Biochemist: The feature that stands out on this target is its lone tryptophan, a broad aromatic side chain on a long helical surface. The protein is a SlyX homolog from Hyphomicrobiales, and the binder is a small protein built mainly from two helices. These are the sequences.

Target, SlyX homolog: MSDETNRITRLEEMLAYQAKTIEELSDQLTEQWKTVEQMRTKLDRLTERFLSLEEQSLDAPAITRPPHY

Starting binder: DDIYKILMKKKKNERDLKILAKIMKKIIIGIRKSEKKAKKMIKKGSGDKDEALKELKKAQKGLDFLQALMKIQKKNVEKDKKLEKKLKKELKKR

Here is the predicted structure of the unmutated complex.
Amino acid sequence: MSDETNRITRLEEMLAYQAKTIEELSDQLTEQWKTVEQMRTKLDRLTERFLSLEEQSLDAPAITRPPHY
Amino acid sequence: DDIYKILMKKKKNERDLKILAKIMKKIIIGIRKSEKKAKKMIKKGSGDKDEALKELKKAQKGLDFLQALMKIQKKNVEKDKKLEKKLKKELKKR
């Protein structure tokens, strides 16, 4: 085998190993996106429950996300 | 050497991907802690309403920051795909 062929083979092996690492990180990113959606939904419900409890209290501050228009 | 330059850019980008993945995992843990704290305060119905609101806002800010980092990570993944194509093209010249 020529030296050039051996050098190209080593480069292709390095690239395959890196491609596997990148794919794993890309898969993690996809799963984290799903996690963020679930967390935002849960947090919105928790915030809504908190504001409902505040409204039931005589001492509740006036907390509105936008000013009413 | 164009091949060497492309390889160095791919290695740097891979390092950035690994670092950002670790940071995002830590942020997720922090958001879950803040959410759990807020949930406990709300469930108790105890009078520390300001602290519950503070934890809810903290969790929300963490989610916004996490989404911004995830957009950067998506760009880093796309950058690797472009570098991979460019490198394969250079290898075919040989």

The tryptophan is the target's W33. What surrounds it, and how far can we trust what follows?

Structural biologist: Around W33 the target shows greasy residues such as L29, V36, M39 and L43, with charged ones, R40 and K42, close by. Further along are F50 and S57, and towards the other end L15, L11 and E4. In the starting model, the binder's M70 lies against W33, and its L63 covers V36, M39, R40 and L43. As for trust, the structures and the outcomes are both computed; every change in binding here is a prediction, and none has been measured.

Biochemist: Take the first trial, K18R, in the binder's helix 1. What does K18 do in the template?

Structural biologist: Very little: it only grazes the target's T21 and L25. Even so, K18R is predicted to impair binding severely, and the template stays as it was. With arginine there, the prediction no longer settles on a reliable way for the two proteins to dock. Both side chains are long and positively charged, so the contacts don't explain the size of the drop.

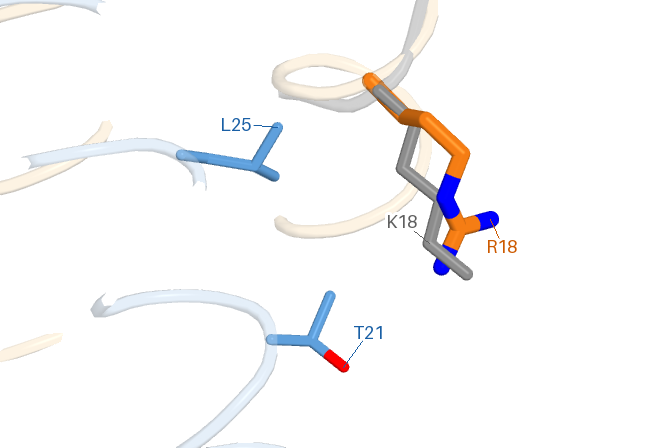
The binder's K18R, laid onto the template's pose, with the old side chain in gray, the new one in orange and the target's T21 and L25 in blue. Only one of the repeated predictions is pictured each time, with dashes for its possible hydrogen bonds; some don't hold up in repeat predictions, and the text doesn't count them.

Biochemist: Next is R94G, at the binder's far C-terminal end. R94 forms a salt bridge with the target's E4. What happens with glycine?

Structural biologist: The variant ranks lower, so R94 is kept. G94 has no steady contact with the target, and elsewhere the binder's E35 loses its contact with the target's K42. The likely reason is simple: glycine has no side chain, so nothing is left to pair with E4's negative charge.

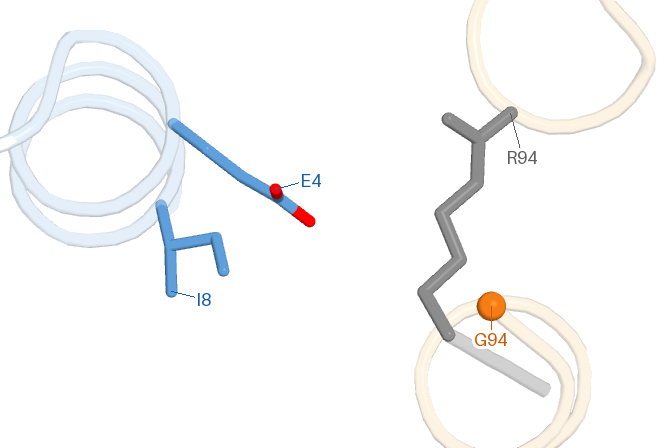
The binder's R94G, with the target's E4 and I8.

Biochemist: The third trial is D80S, on helix 2. D80 rests against the target's I22. Does a smaller, uncharged side chain do as well?

Structural biologist: It is predicted to bind far more weakly, and the template is unchanged. No dependable docking arrangement emerges with S80. The substitution removes a negative charge and some bulk, and either might matter, but a single contact with I22 is too little to account for so large a loss.

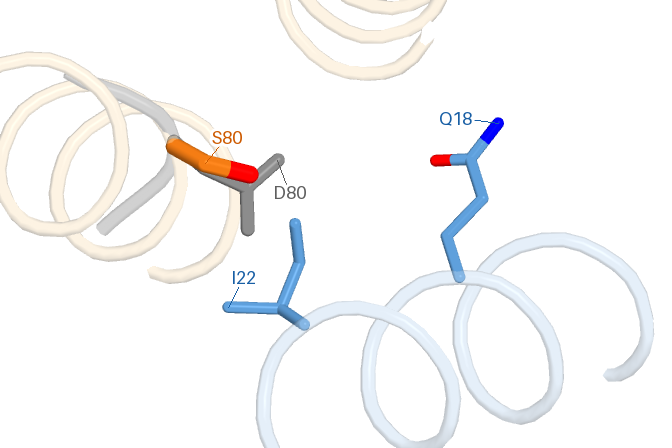
The binder's D80S, with the target's Q18 and I22.

Biochemist: Then Q73L, also on helix 2. Q73 sits against the target's L29, so this puts a greasy side chain beside a greasy one.

Structural biologist: On paper it looks like a natural match, yet Q73L is predicted to impair binding, and glutamine stays. L73 still touches L29, while the binder's V77 loses its contact with the target's S26. That loss may contribute, but the contacts give no full explanation. They do show that greasy against greasy isn't automatically a gain.

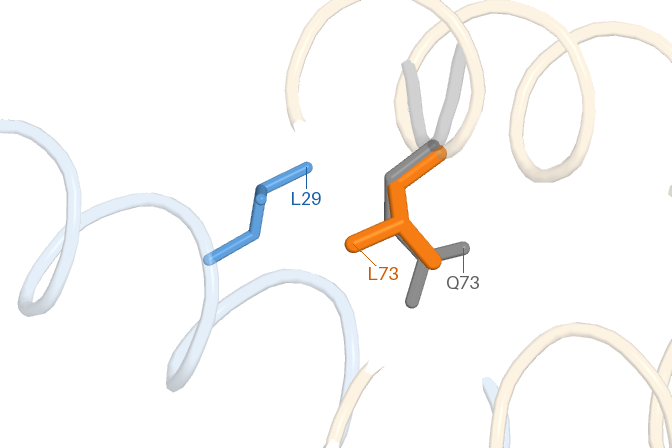
The binder's Q73L, with the target's L29.

Biochemist: M70L changes the residue beside the tryptophan. M70 covers the target's L29, Q32, W33 and V36. Is leucine a fair stand-in?

Structural biologist: In this template, it ranks much lower, and M70 remains. The predicted complex loses its definition, so there are no new contacts to rely on. Leucine is greasy too, though differently shaped, and the contacts alone don't say why the drop is so large.

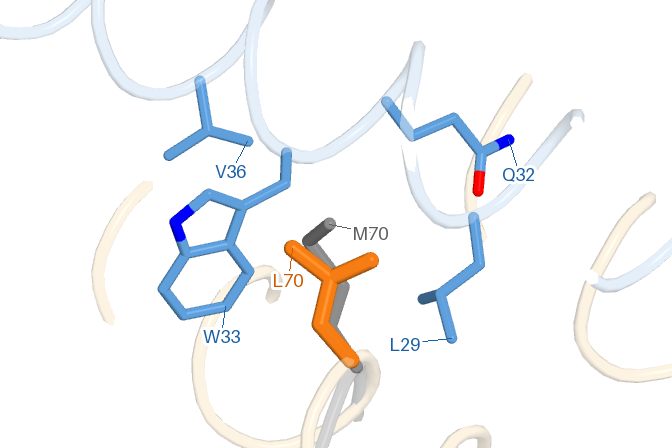
The binder's M70L, with the target's L29, Q32, W33 and V36.

Biochemist: K49I moves to the start of helix 2. K49 lies along the target's F50 and hydrogen-bonds to S57. What does isoleucine do there?

Structural biologist: The substitution is predicted to weaken binding greatly, and it isn't carried forward. I49 gives no trustworthy docked arrangement. An isoleucine side chain could still suit F50, but it can't hydrogen-bond to S57, and that is the probable cost.

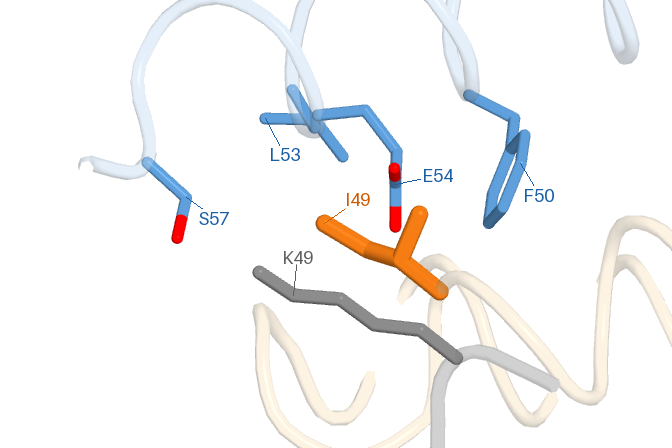
The binder's K49I, laid onto the template's pose, with the target's F50, L53, E54 and S57.

Biochemist: Now L63K, in the middle of helix 2. L63 covers the target's V36, M39, R40 and L43. Can a lysine live there?

Structural biologist: The prediction says binding suffers badly, so leucine stays. With K63, the model finds no convincing way to dock. The likely trouble is a positive charge placed among greasy residues and next to R40, which is positive as well.

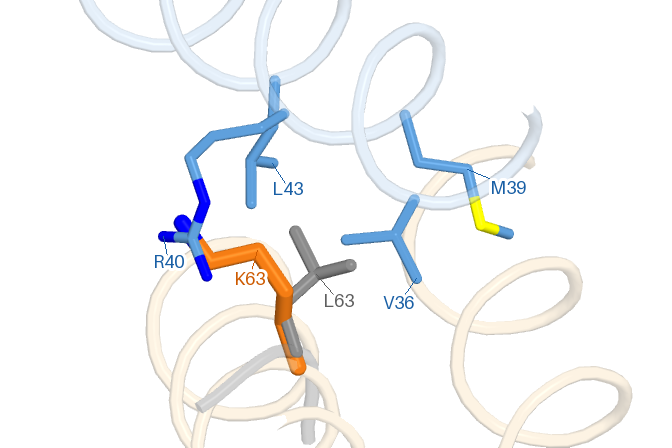
The binder's L63K, laid onto the template's pose, with the target's V36, M39, R40 and L43.

Biochemist: The same position is also tried as L63Y. Tyrosine has no charge, and its ring could cover the same greasy patch.

Structural biologist: This one, too, ranks far below the template, which keeps L63. Y63 doesn't yield a believable complex either. Since charge isn't the issue here, size is the likelier one: tyrosine is considerably bulkier than leucine, and it carries a polar hydroxyl.

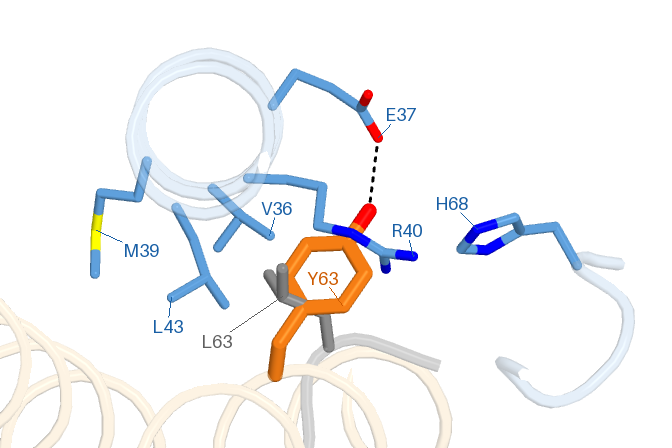
The binder's L63Y, with the target's V36, E37, M39, R40, L43 and H68.

Biochemist: Next is Q67F, one turn further along helix 2. Q67 touches the target's V36 and hydrogen-bonds to R40. Phenylalanine would bring a ring close to W33.

Structural biologist: It does reach W33, but Q67F is predicted to bind more weakly, and Q67 stays. F67 gives up the contacts with V36 and R40, and the binder's L63 loses its hold on V36. Phenylalanine's side chain can't hydrogen-bond to R40, so the new aromatic contact probably doesn't repay what is lost.

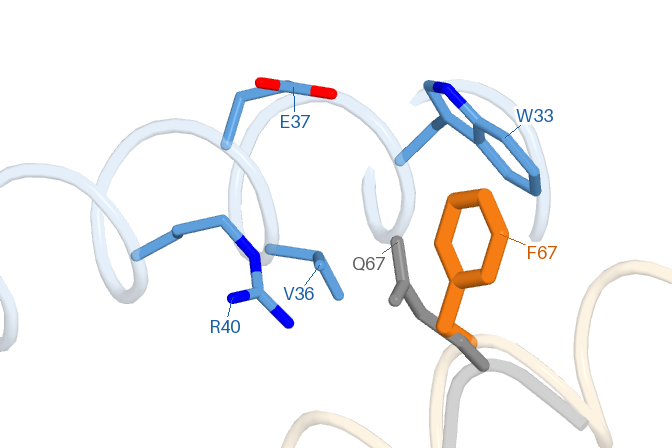
The binder's Q67F, with the target's W33, V36, E37 and R40.

Biochemist: K74E reverses a charge on helix 2. K74 does no more than brush the target's L29.

Structural biologist: Here the substitution is predicted to improve binding, and E74 enters the template. E74 lies against L29 and W33 and hydrogen-bonds to W33. A side chain that did little now has a polar partner on the tryptophan, which is the likely source of the gain.

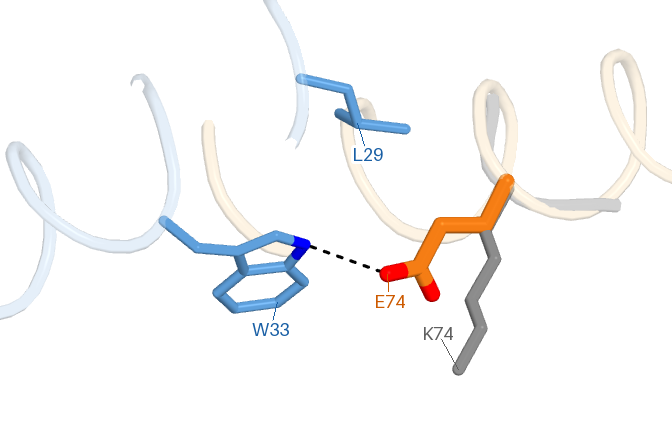
The binder's K74E, with the target's L29 and W33.

Biochemist: With E74 in place, K39E makes the same kind of charge reversal on helix 1. K39 lies against the target's L46, and the target's K42 is nearby.

Structural biologist: The variant is predicted to bind more tightly than the E74 template, so E39 is carried forward as well. E39 keeps its contact with L46 and adds a salt bridge with K42. Nearby, the binder's E35 gains a contact with the target's M39 while R32 loses its own. Opposite charges attract, so replacing a lysine near K42 with a glutamate probably helps.

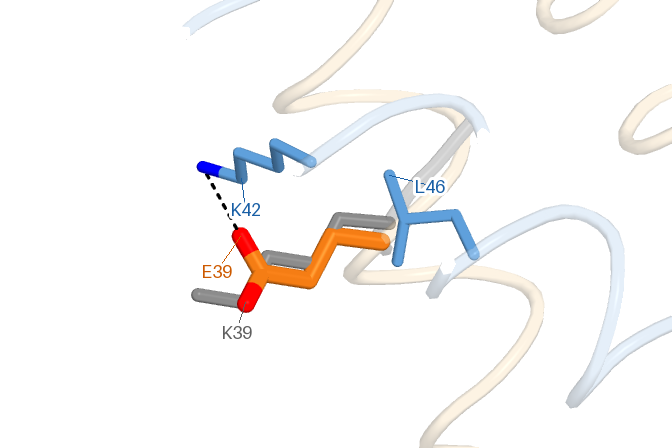
The binder's K39E, with the target's K42 and L46.

Biochemist: The template now holds both E74 and E39. L63V returns to the middle of helix 2, where L63 still covers the target's V36, M39, R40 and L43. Valine is smaller but just as greasy.

Structural biologist: Predicted binding is essentially level, and L63 is retained. V63 touches M39 and R40 but no longer V36 or L43. Around it, the binder's R32 gains M39, E35 gains L43, and Q60 loses L43. Valine is greasy and uncharged and adds no bulk, which may be why it is tolerated.

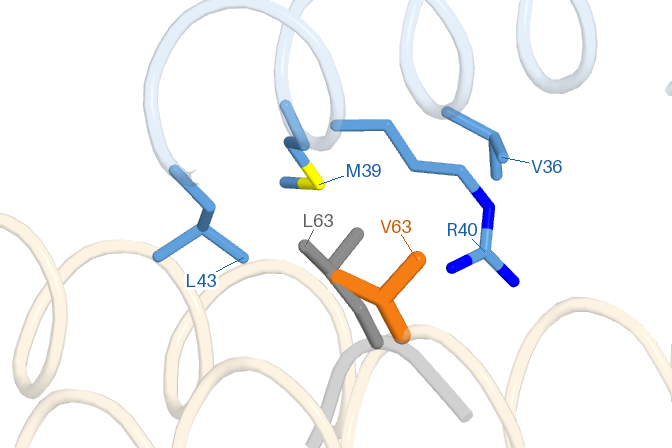
The binder's L63V, with the target's V36, M39, R40 and L43.

Biochemist: M70L is tried again, now in this newer template. M70 still covers the target's L29, Q32, W33 and V36.

Structural biologist: This time it neither gains nor loses noticeably in the prediction, and methionine stays. L70 keeps all of those neighbours, though the binder's V77 loses S26. So leucine can fill this spot. The earlier collapse belonged to a template without E74 and E39, and no trial separates which of them makes the difference.

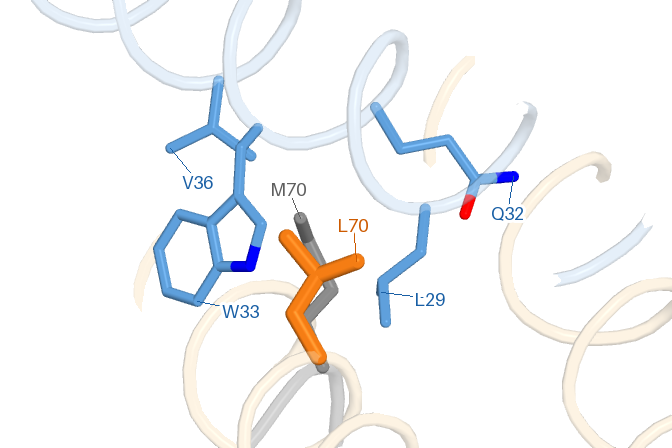
The binder's M70L in the newer template, with the target's L29, Q32, W33 and V36.

Biochemist: K81R swaps one positive residue for another on helix 2. K81 has no steady contact with the target.

Structural biologist: It is predicted to leave binding about where it was, and K81 remains. R81 just reaches the target's S26. The charge is unchanged and the new contact is faint, so a flat result is unsurprising.

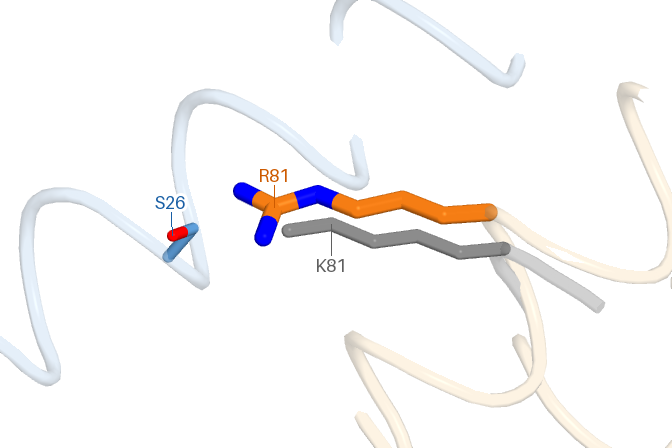
The binder's K81R, with the target's S26.

Biochemist: A52L enlarges a small residue near the start of helix 2. A52 rests against the target's F50.

Structural biologist: No clear change is predicted, and the alanine is kept. L52 still meets F50. The binder's E35 gains contacts with L43 and L46, but its I42 loses F50. Perhaps the larger side chain's benefit is offset by that loss.

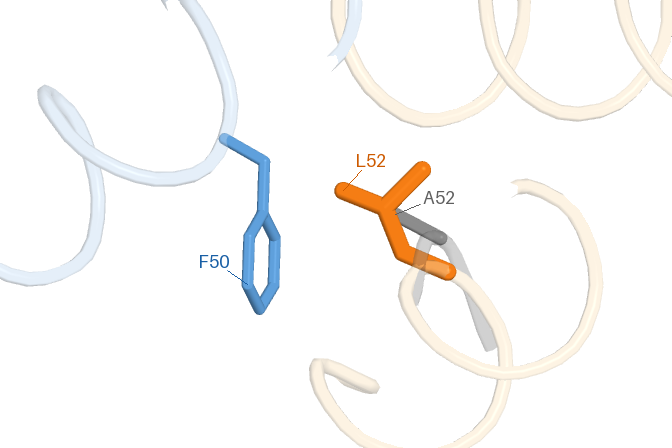
The binder's A52L, with the target's F50.

Biochemist: I3M sits near the start of helix 1, where I3 makes only slight contact with the target's L11.

Structural biologist: The two versions rank alike, so I3 stays. M3 touches L11 just as lightly. One greasy side chain replaces another at the edge of the interface, and little seems to depend on it.

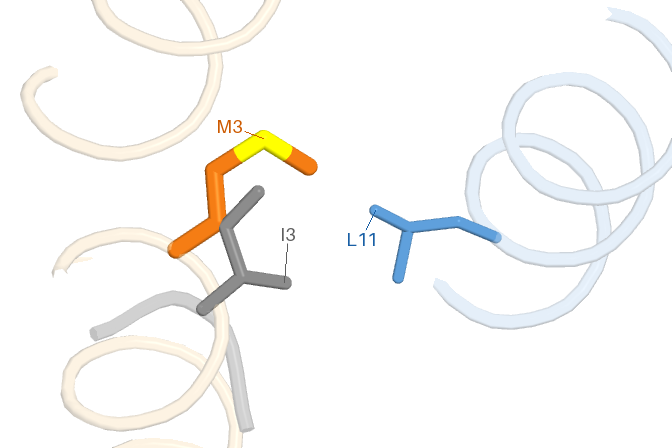
The binder's I3M, with the target's L11.

Biochemist: K49R revisits the start of helix 2. In the current template, K49 hydrogen-bonds to the target's S57.

Structural biologist: Arginine performs about as well as lysine in the prediction, and the template is unchanged. R49 keeps the hydrogen bond to S57 and also lies against F50. Both side chains are positive and can hydrogen-bond, which fits their similar ranking and contrasts with isoleucine.

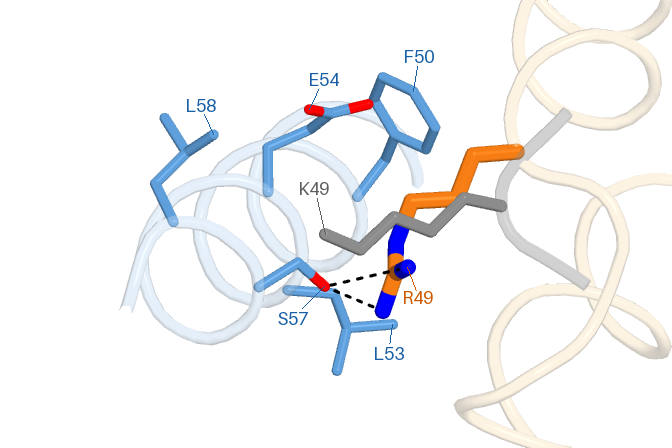
The binder's K49R, with the target's F50, L53, E54, S57 and L58.

Biochemist: Which design stands as the overall best?

Structural biologist: The one carrying K74E and K39E together. It is predicted to bind far more tightly than the starting design, and its modelled interface is well defined.

Best design: DDIYKILMKKKKNERDLKILAKIMKKIIIGIRKSEKKAEKMIKKGSGDKDEALKELKKAQKGLDFLQALMKIQEKNVEKDKKLEKKLKKELKKR

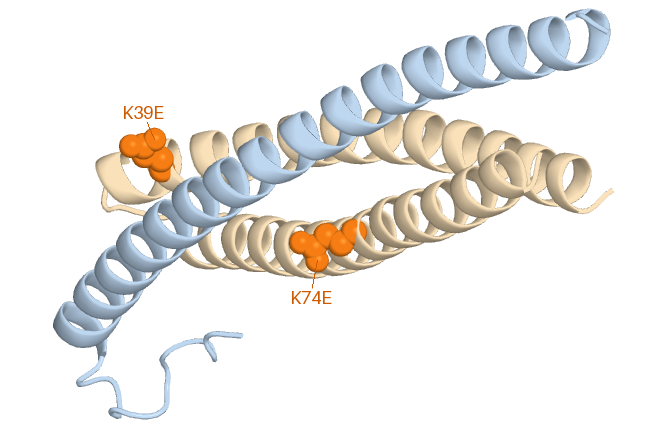
The whole final complex, with the target in pale blue, the binder in pale orange and the side chains that differ from the start as orange spheres.

Biochemist: What, then, does this target want from a binder?

Structural biologist: Around W33 and L29, the predictions favor a greasy side chain at binder position 70 and a glutamate at 74 that can hydrogen-bond to W33. Methionine serves at 70; leucine matches it only in the later template. At 67, they favor glutamine, which keeps R40 engaged, over phenylalanine, even though the ring reaches W33. At 73, glutamine is preferred to leucine, for reasons that remain unclear.

Over V36, M39 and L43, position 63 calls for a greasy side chain of modest size: leucine or valine, but not lysine or bulky tyrosine. Near K42, a glutamate at 39 is favored over lysine.

At the ends, charge and hydrogen bonding count. Position 49 needs lysine or arginine to reach S57, and isoleucine is best avoided. R94, paired with E4, is better kept than cut back to glycine. Position 52, against F50, accepts alanine or leucine, and positions 3 and 81 seem indifferent to the swaps tried. K18 and D80 are best left alone, though their contacts don't reveal why.

The broad pattern the predictions favor is greasy contact along the middle, with polar and charged side chains matched to particular partners around it.